# Mutating a nanobody against a thioredoxin-like protein

The target is a thioredoxin-like fold domain-containing protein.

Target sequence: MKEAYIEVFSSPGCVGCPTVKKMLKELSEDIDGDITVEEVDITEDPTRAAEYGIMSVPAVVVNGIFKLAGVPSKQELKASIMEELEE

Starting nanobody, numbered sequentially along the chain: EVQLVESGGGVVQPGRSLRLSCAASGFTFSDNSMHWVRQAPGKGLEWIGNINVDGSTRYNPSLKSLVTISRDDSTNTLYLQMNSLRAEDTAIYYCARLPAITDPGQDPNEIDISWGKGTLVTVSS

Predicted starting complex, target first:
């Protein structure tokens, strides 16, 4: 699969959330594939996070699969995305 | 340790009113936005609404006329008032803490979401 739809779960006061968003932007420019990133603010409506079993932000979901929470290394985040692109 | 404990659920007749409570401990309740969410049998989660630290509320438009969220910061208690209950309001009702800021002494890079255990409301004649 050459497409990745990424949901990054965040809140306004989350210091680590901008870091993860920046990593995703950089990776979306570097990875060969169609990558879309949507930011999901949990303080607006928590149900999307709850349905994935997310217990903290930042959190990253790729193509409907919850991959990680917290602030990963850029390498960990890239590997998570590549796993869903390569099927 | 953050704890959220819902109460007030049970079996009620259609048309009746019910008030649910959520007792909070382990955090500064008055500094947190609080939410109500429900899950009907065989359905996904449905957001009911929230109440902010200043007491302002926001509601799911489909439920706005039927529910009122309030808070009592002196007793660390969140409330959900439901009126004119219908069979489709049968669900497990959860309260949630969704902080906009990290708790004092916690890692500021990560914000935890806290959920209650839920209380069952059954609307049945």
């Amino acid at each position: 699969m050459k497409e990745a739809y990424i949901e990054v779960f965040s809140s306004p006061g989350c210091v680590g959330c901008p870091t993860v968003k920046k990593m995703l932007k950089e990776l979306s420019e570097d990875i060969d594939g169609d990558i879309t990133v949507e930011e999901v603010d949990i303080t607006e409506d928590p149900t999307r996070a709850a349905e994935y079993g997310i217990m903290s932000v930042p959190a990253v979901v790729v193509n409907g699969i919850f991959k990680l929470a917290g602030v990963p290394s850029k390498q960990e985040l890239k590997a998570s995305i590549m796993e869903e692109l390569e099927e | 340790e953050v704890q959220l404990v819902e109460s007030g659920g049970g079996v009620v007749q259609p048309g009746r009113s019910l008030r649910l409570s959520c007792a909070a401990s382990g955090f500064t309740f008055s500094d947190n936005s609080m939410h109500w969410v429900r899950q009907a049998p065989g359905k996904g989660l449905e957001w009911i609404g929230n109440i902010n630290v200043d007491g302002s509320t926001r509601y799911n438009p489909s439920l706005k006329s039927l529910v009122t969220i309030s808070r009592d910061d002196s007793t660390n208690t969140l409330y959900l008032q439901m009126n004119s209950l219908r069979a489709e309001d049968t669900a497990i009702y959860y309260c949630a803490r969704l902080p906009a800021i990290t708790d004092p002494g916690q890692d500021p890079n990560e914000i935890d979401i806290s959920w209650g255990k839920g209380t069952l409301v059954t609307v049945s004649s």

All structures and binding effects here come from computation, not measurement.

1. Q: The binder's Ile111, in CDR3, rests against target Gly13, Cys14 and Val57, sharing a backbone hydrogen bond with the last. After I111V, does predicted binding go down? A: No, it stays about level. Valine loses the Gly13 contact but keeps the others, which seems enough here. The starting design remains the best so far.

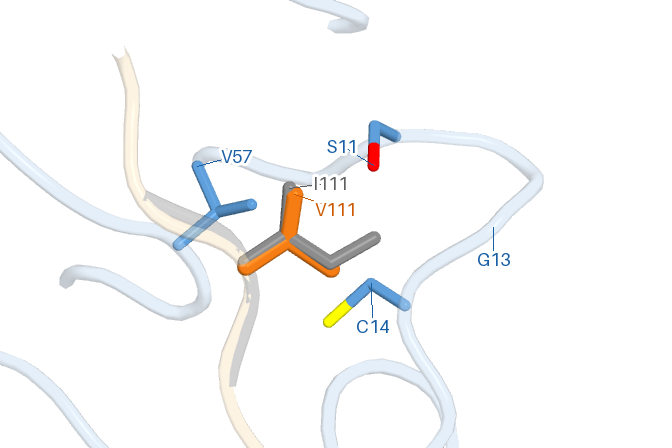
I111V near target Ser11, Gly13, Cys14 and Val57, with the old side chain gray, the new one orange and the target's residues blue. Only one of the repeated predictions is pictured each time, with dashes for its possible hydrogen bonds; the description keeps to bonds found in a majority of the models.

2. Q: The binder's Pro108 touches target Val15 and bonds to its backbone, while binder Asp112 grazes target Met55 and Ser56. Should P108T with D112E bind worse than the best design so far? A: No, it is expected to bind about the same. Thr108 keeps the hydrogen bond without the packing, and Glu112 still only grazes the target. Neither mutation is kept.

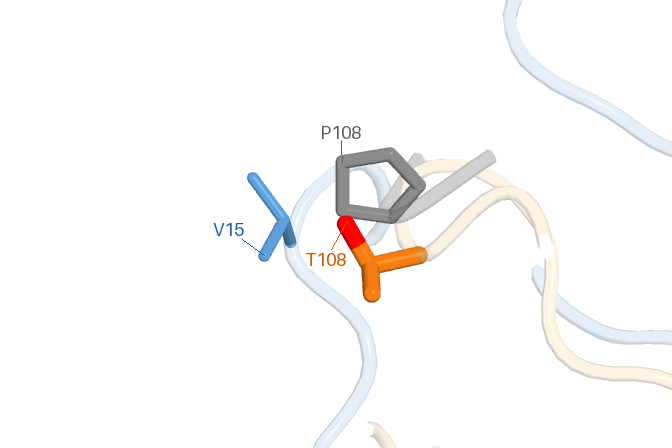
P108T beside target Val15.

3. Q: The binder's Ala100 shares a backbone hydrogen bond with target Gly13. Is A100Q worth pursuing? A: No, it is predicted to bind worse. This candidate has no reliable modelled complex, so contacts cannot explain the loss.

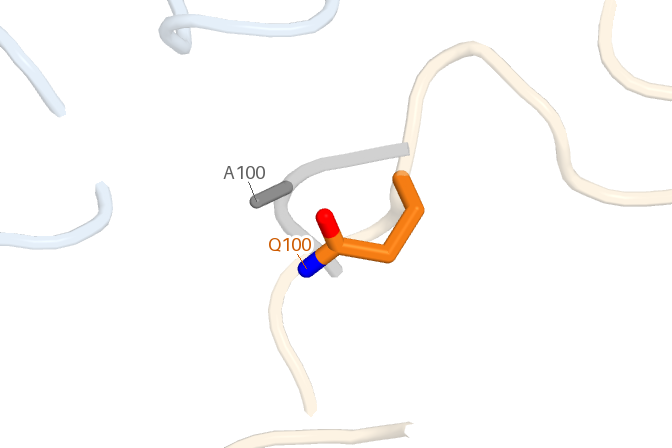
A100Q, laid onto the earlier design's pose, with no target residue close enough to draw.

4. Q: The binder's His35, in CDR1, leans on target Pro46, and its Pro108 meets target Val15. With H35S and P108M, is predicted binding stronger or weaker? A: Weaker. The binder can no longer be placed with confidence. Losing the histidine ring may remove useful packing, but either mutation could be responsible.

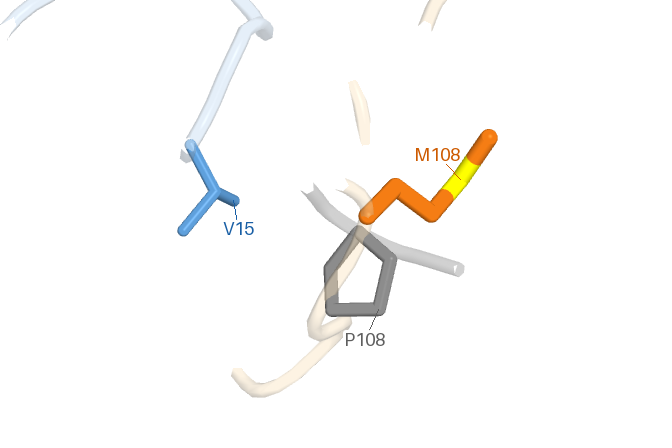
P108M beside target Val15.

5. Q: The binder's Pro99 brushes target Ser11 and Thr43, and its Glu110 touches and hydrogen-bonds to target Ser56. Is the computed effect of P99Y with E110H on affinity positive, negative or null? A: Negative. No trustworthy pose emerges. Replacing proline may loosen the loop, and histidine may miss the serine bond, but the two effects cannot be separated.

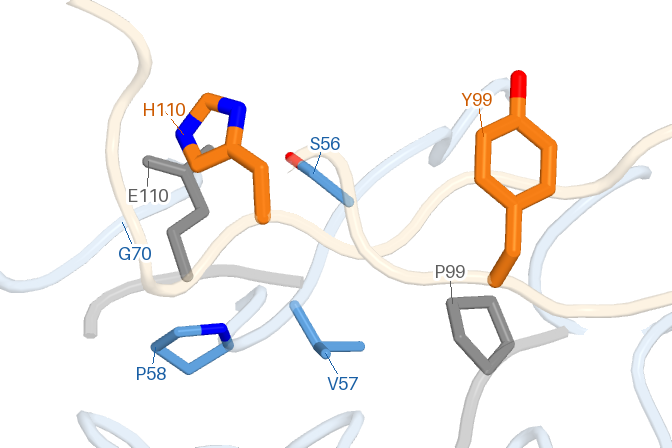
E110H and P99Y, with target Ser56, Val57, Pro58 and Gly70.

6. Q: The binder's Asp112 only skims target Met55 and Ser56. After D112Y, does predicted binding drop? A: No, it rises sharply, and this becomes the best design so far. Tyr112 settles against Ser56. Binder Asn109 gains contact with target Gly16 and Val71, and binder Glu110 with target Gly70, although the binder's Pro108 loses its backbone bond and its Ile113 leaves target Ser56. The ring probably offers more packing surface than a short carboxylate and helps reseat the loop.

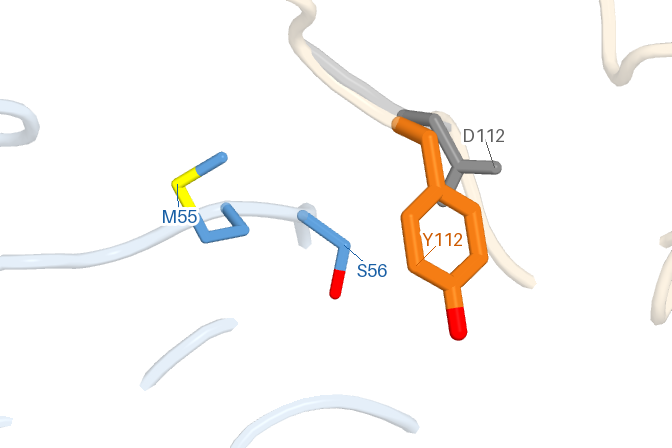
D112Y beside target Met55 and Ser56.

7. Q: The binder's Ser33, in CDR1, and Asn52, in CDR2, make no lasting target contact. Should adding S33Y and N52R give worse binding than the best design so far? A: No, predicted binding is far better, and both are carried forward. Tyr33 lies against target Thr43, and Arg52 forms a salt bridge with target Glu44. Binder Asn50 gains a hydrogen bond to the Thr43 backbone, while binder Arg58 loses its bond to the Glu44 backbone. Longer side chains seem to reach this loop better, though neither mutation can take sole credit.

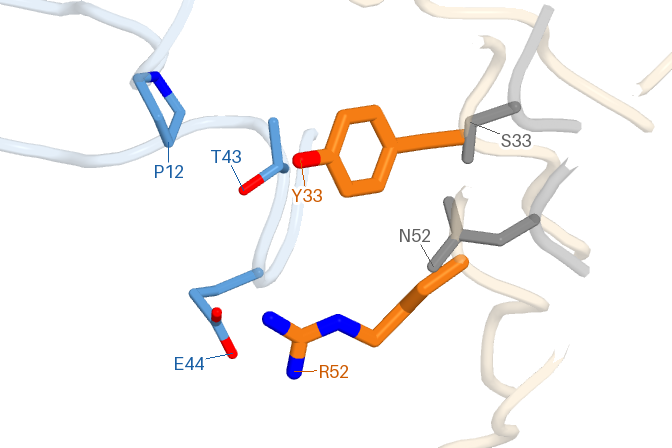
S33Y and N52R, with target Pro12, Thr43 and Glu44.

8. Q: The binder's Leu98, early in CDR3, now sits against target Ile42 and Thr43. Is L98M worth pursuing? A: No, it is predicted to bind far worse. Methionine keeps both contacts and adds target Pro46, while binder Asn109 loses target Val71. The contacts do not explain so large a loss, though a flexible methionine may be costlier to hold still.

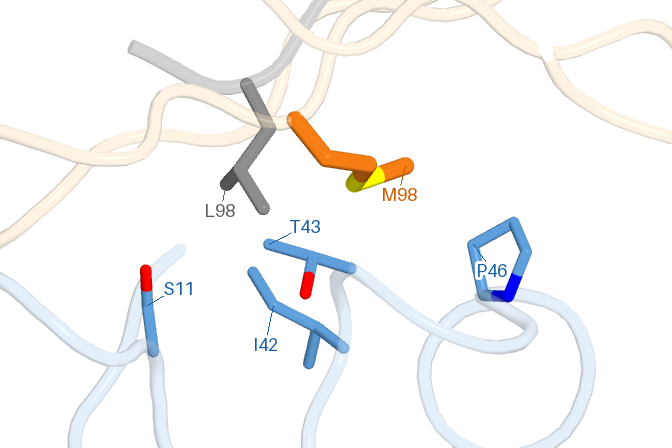
L98M among target Ser11, Ile42, Thr43 and Pro46.

9. Q: The binder's Arg52 pairs with target Glu44, and its Tyr112 rests on target Ser56. With R52Y and Y112W, is modelled binding stronger or weaker? A: Neither; it is about equal, and the pair is set aside. Tyr52 trades the salt bridge for contact with target Thr43, and Trp112 covers target Met55 and Ser56. The salt bridge looks replaceable, although one mutation could be offsetting the other.

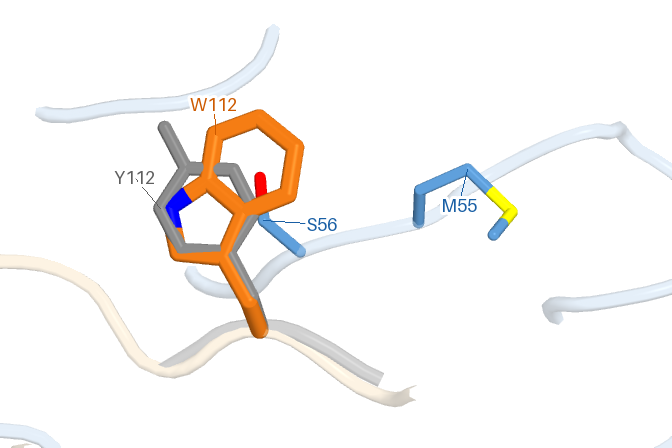
Y112W beside target Met55 and Ser56.

10. Q: The binder's Glu110 hydrogen-bonds to target Ser56 and touches target Gly70. Is the predicted effect of E110W positive, negative or null? A: Strongly negative. Tryptophan spreads across target Ser56, Ala69 and Gly70, but the hydrogen bond is gone. A carboxylate is a good partner for a serine hydroxyl, and extra bulk apparently cannot replace it.

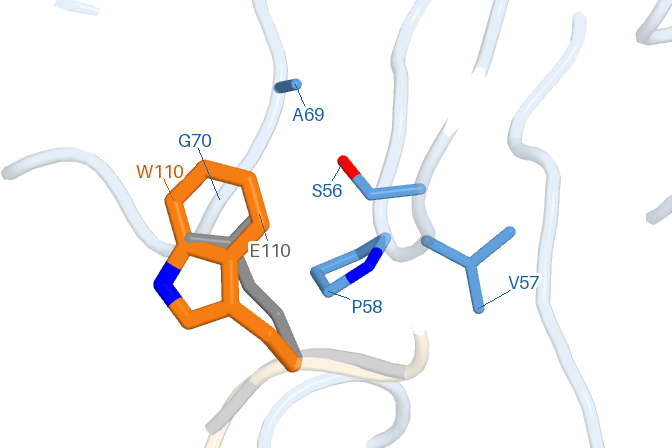
E110W with target Ser56, Val57, Pro58, Ala69 and Gly70.

11. Q: In the best design so far, Ile111 contacts target Cys14 and Val57 and bonds to the Val57 backbone. Does I111V lower predicted binding in this setting? A: Yes, it does. Valine keeps those interactions, and binder Pro108 regains its bond to target Val15, so the contacts offer no clear cause. The same mutation is neutral in candidate 1, suggesting that isoleucine's extra carbon matters more once the surrounding interface has changed.

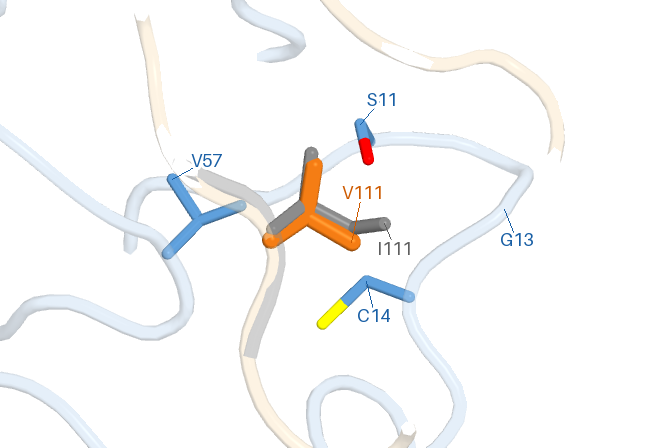
I111V among target Ser11, Gly13, Cys14 and Val57.

12. Q: The binder's Leu98 contacts target Ile42 and Thr43. Should L98F bind worse than the best design so far? A: Yes, far worse by prediction. Phenylalanine touches target Ile42 and Pro46 but leaves Thr43, and the binder's framework Leu45 loses its hold on target Thr47 and Glu51. The large ring may push the framework away from that helix.

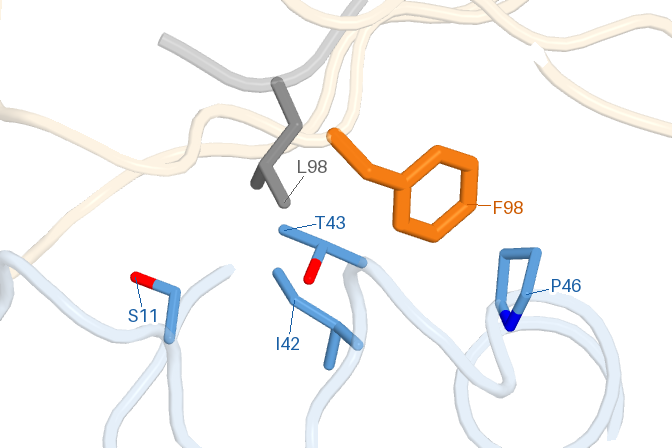
L98F among target Ser11, Ile42, Thr43 and Pro46.

13. Q: L98I moves the branch point of the same binder leucine, which lies against target Ile42 and Thr43. Is it worth pursuing? A: Yes, it is predicted to bind better and becomes the best design so far. Ile98 keeps both contacts, and binder His35 gains a hydrogen bond to the Thr43 backbone. That bond also appears with methionine, so the likelier explanation is the fit of isoleucine's compact, branched shape.

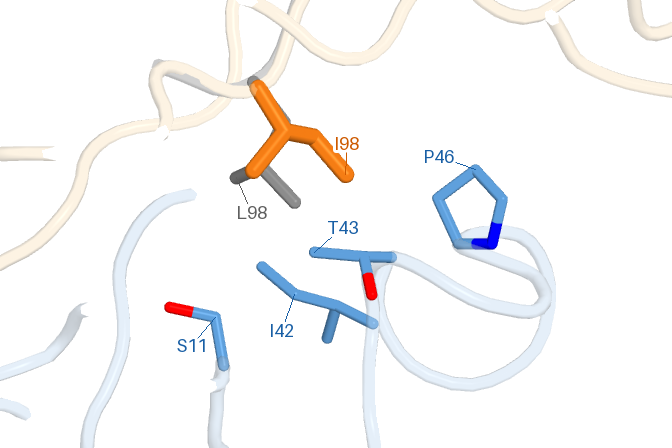
L98I among target Ser11, Ile42, Thr43 and Pro46.

14. Q: The binder's Ile101 only just reaches target Gly13. Does I101P make predicted binding stronger or weaker? A: Much weaker. Proline presses against target Pro12 and Gly13, but binder Asn109 loses target Gly16 and Val71, including a backbone bond to Gly16. Proline's restricted backbone may reshape CDR3, gaining local contact at a cost farther along.

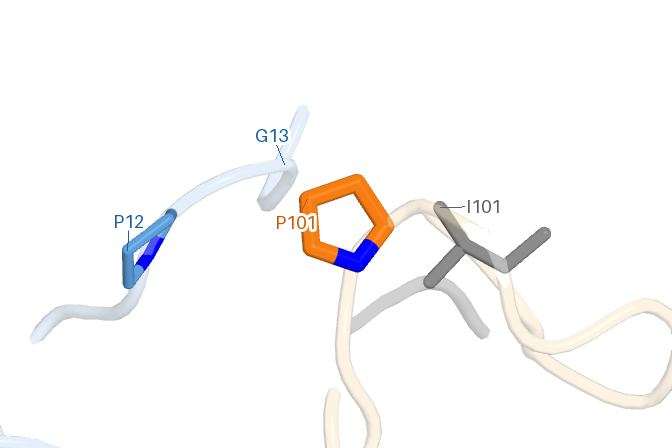
I101P beside target Pro12 and Gly13.

15. Q: The binder's Asn50 bonds to the backbone of target Thr43, while its Arg52 now only brushes target Glu44. Is the computed effect of N50D with R52S positive, negative or null? A: Strongly negative. Asp50 loses the bond, Ser52 makes no stable contact, and the binder's Tyr33 and His35 both leave Thr43. Aspartate lacks asparagine's hydrogen-bond donor, and both mutations make the binder more negative near an acidic loop. Either effect could contribute.

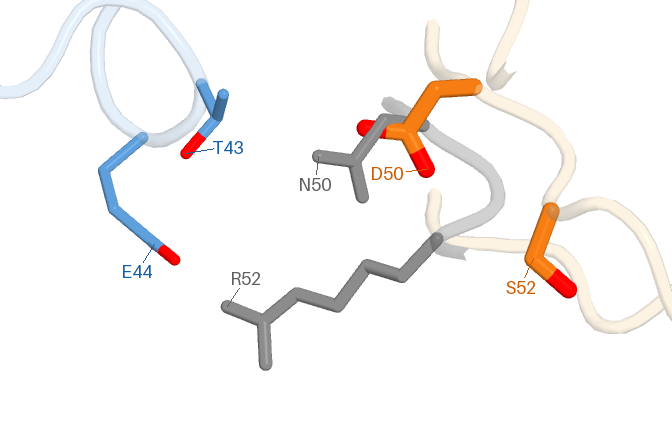
N50D and R52S beside target Thr43 and Glu44.

16. Q: The binder's Ile98 touches target Ile42 and Thr43. Its Ile113 touches target Ile42 and Met55 and bonds to the Met55 backbone. After I98V with I113R, does predicted binding fall? A: Yes, steeply. There is no dependable pose to inspect. A charged arginine probably suits these nonpolar neighbours poorly, and the smaller valine may leave a gap, but neither is tested alone.

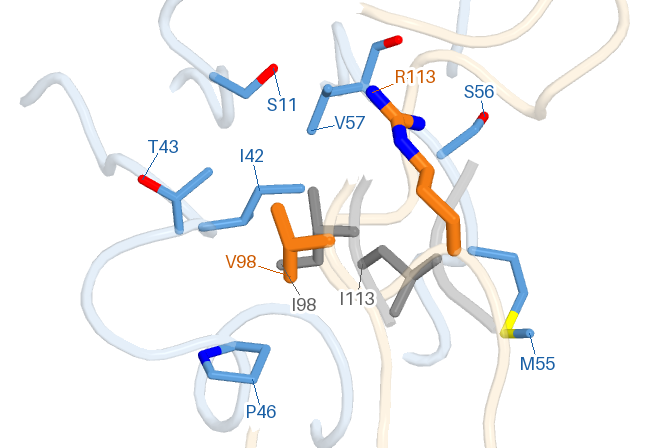
I98V and I113R, laid onto the earlier design's pose, with target residues including Ile42, Thr43 and Met55.

17. Q: The binder's Ile101 makes only glancing contact with target Gly13. Should I101L bind worse than the best design so far? A: No, it is expected to bind about the same, so isoleucine stays. Leucine grazes Gly13 in the same way. Set beside the proline result, this suggests that backbone freedom matters more here than side-chain branching.

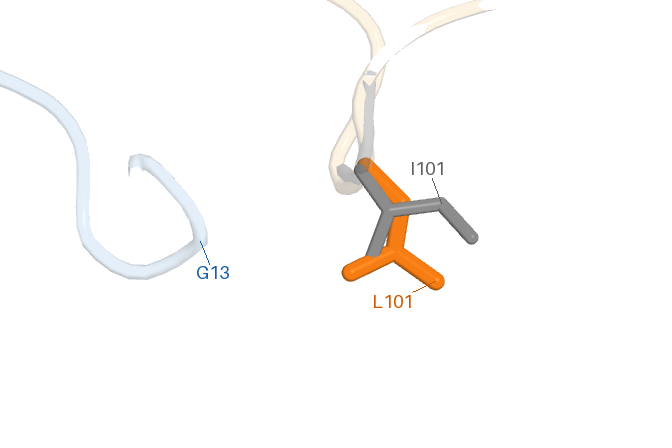
I101L beside target Gly13.

18. Q: The binder's Asn50 hydrogen-bonds to the backbone of target Thr43. Is N50I worth pursuing? A: No, predicted binding is far worse. Isoleucine touches target Glu44, but its side chain cannot form the bond. Binder His35 also loses packing against target Thr43, and binder Glu110 its bond to target Ser56. This single mutation suggests that the asparagine amide helps position the wider interface.

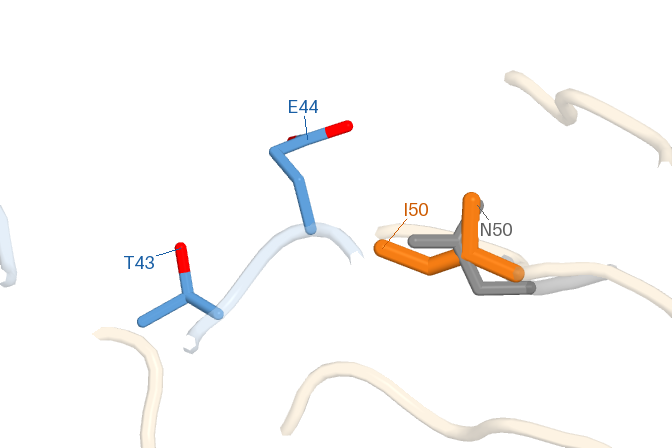
N50I beside target Thr43 and Glu44, with the old binder laid onto the new pose.

19. Q: The binder's Ala100 now only skims target Gly13. With A100Y, is modelled binding stronger or weaker? A: Neither; it is about equal, and alanine stays. Tyrosine lies against target Pro12 and Gly13 without evident benefit. Since a ring fits here, size alone is unlikely to explain the glutamine result in candidate 3, though that mutation sits in a different design.

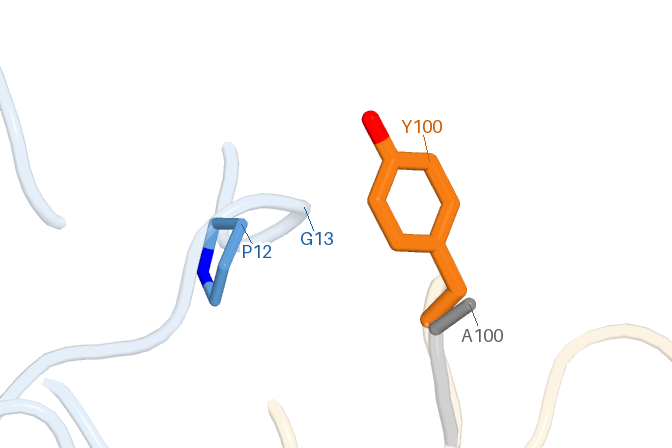
A100Y beside target Pro12 and Gly13.

The best design overall is candidate 13, which carries S33Y, N52R, L98I and D112Y. It is predicted to bind far better than the start, and its interface is modelled with confidence.

Final sequence: EVQLVESGGGVVQPGRSLRLSCAASGFTFSDNYMHWVRQAPGKGLEWIGNIRVDGSTRYNPSLKSLVTISRDDSTNTLYLQMNSLRAEDTAIYYCARIPAITDPGQDPNEIYISWGKGTLVTVSS

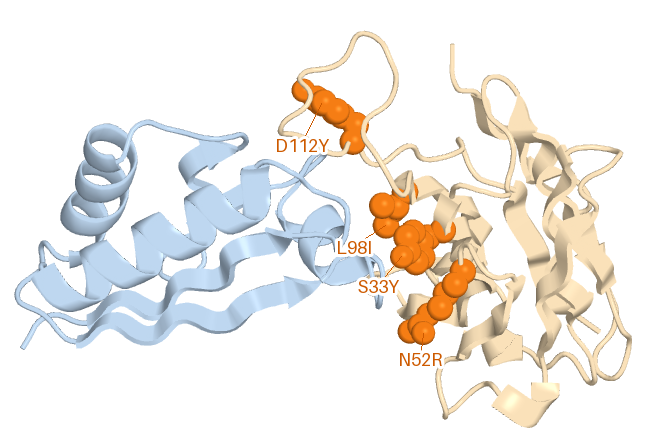
The whole final complex, with the target pale blue, the binder pale orange and the side chains that differ from the start as orange spheres.

So what does this target want from a binder? Along target Met55 to Val57, the predictions favor a CDR3 stretch held by backbone hydrogen bonds from the binder's nonpolar Ile111 and Ile113. Beside them, they favor an aromatic ring at binder position 112 and a glutamate at 110 to bond with target Ser56. Binder Asn109 extends this patch to target Gly16 and Val71.

Around target Ile42 and Thr43, the predictions favor isoleucine at binder position 98, with the binder's Asn50 and His35 bonding to the target backbone. Binder Tyr33 and Arg52 are favored as a pair, although the salt bridge does not persist in the final model. The binder's framework residues Val37, Leu45, Trp47 and Trp115 supply nonpolar packing along target Asp45 to Glu51.

The predictions argue against methionine or phenylalanine at binder position 98, proline at 101, valine at 111 in the improved design, and giving up the hydrogen bonds at 50 or 110. Arginine at 113 is also suspect, though it is tried only in a pair. Extra contact is a poor guide by itself: several candidates touch more of the target at the mutated position and are still predicted to bind far worse.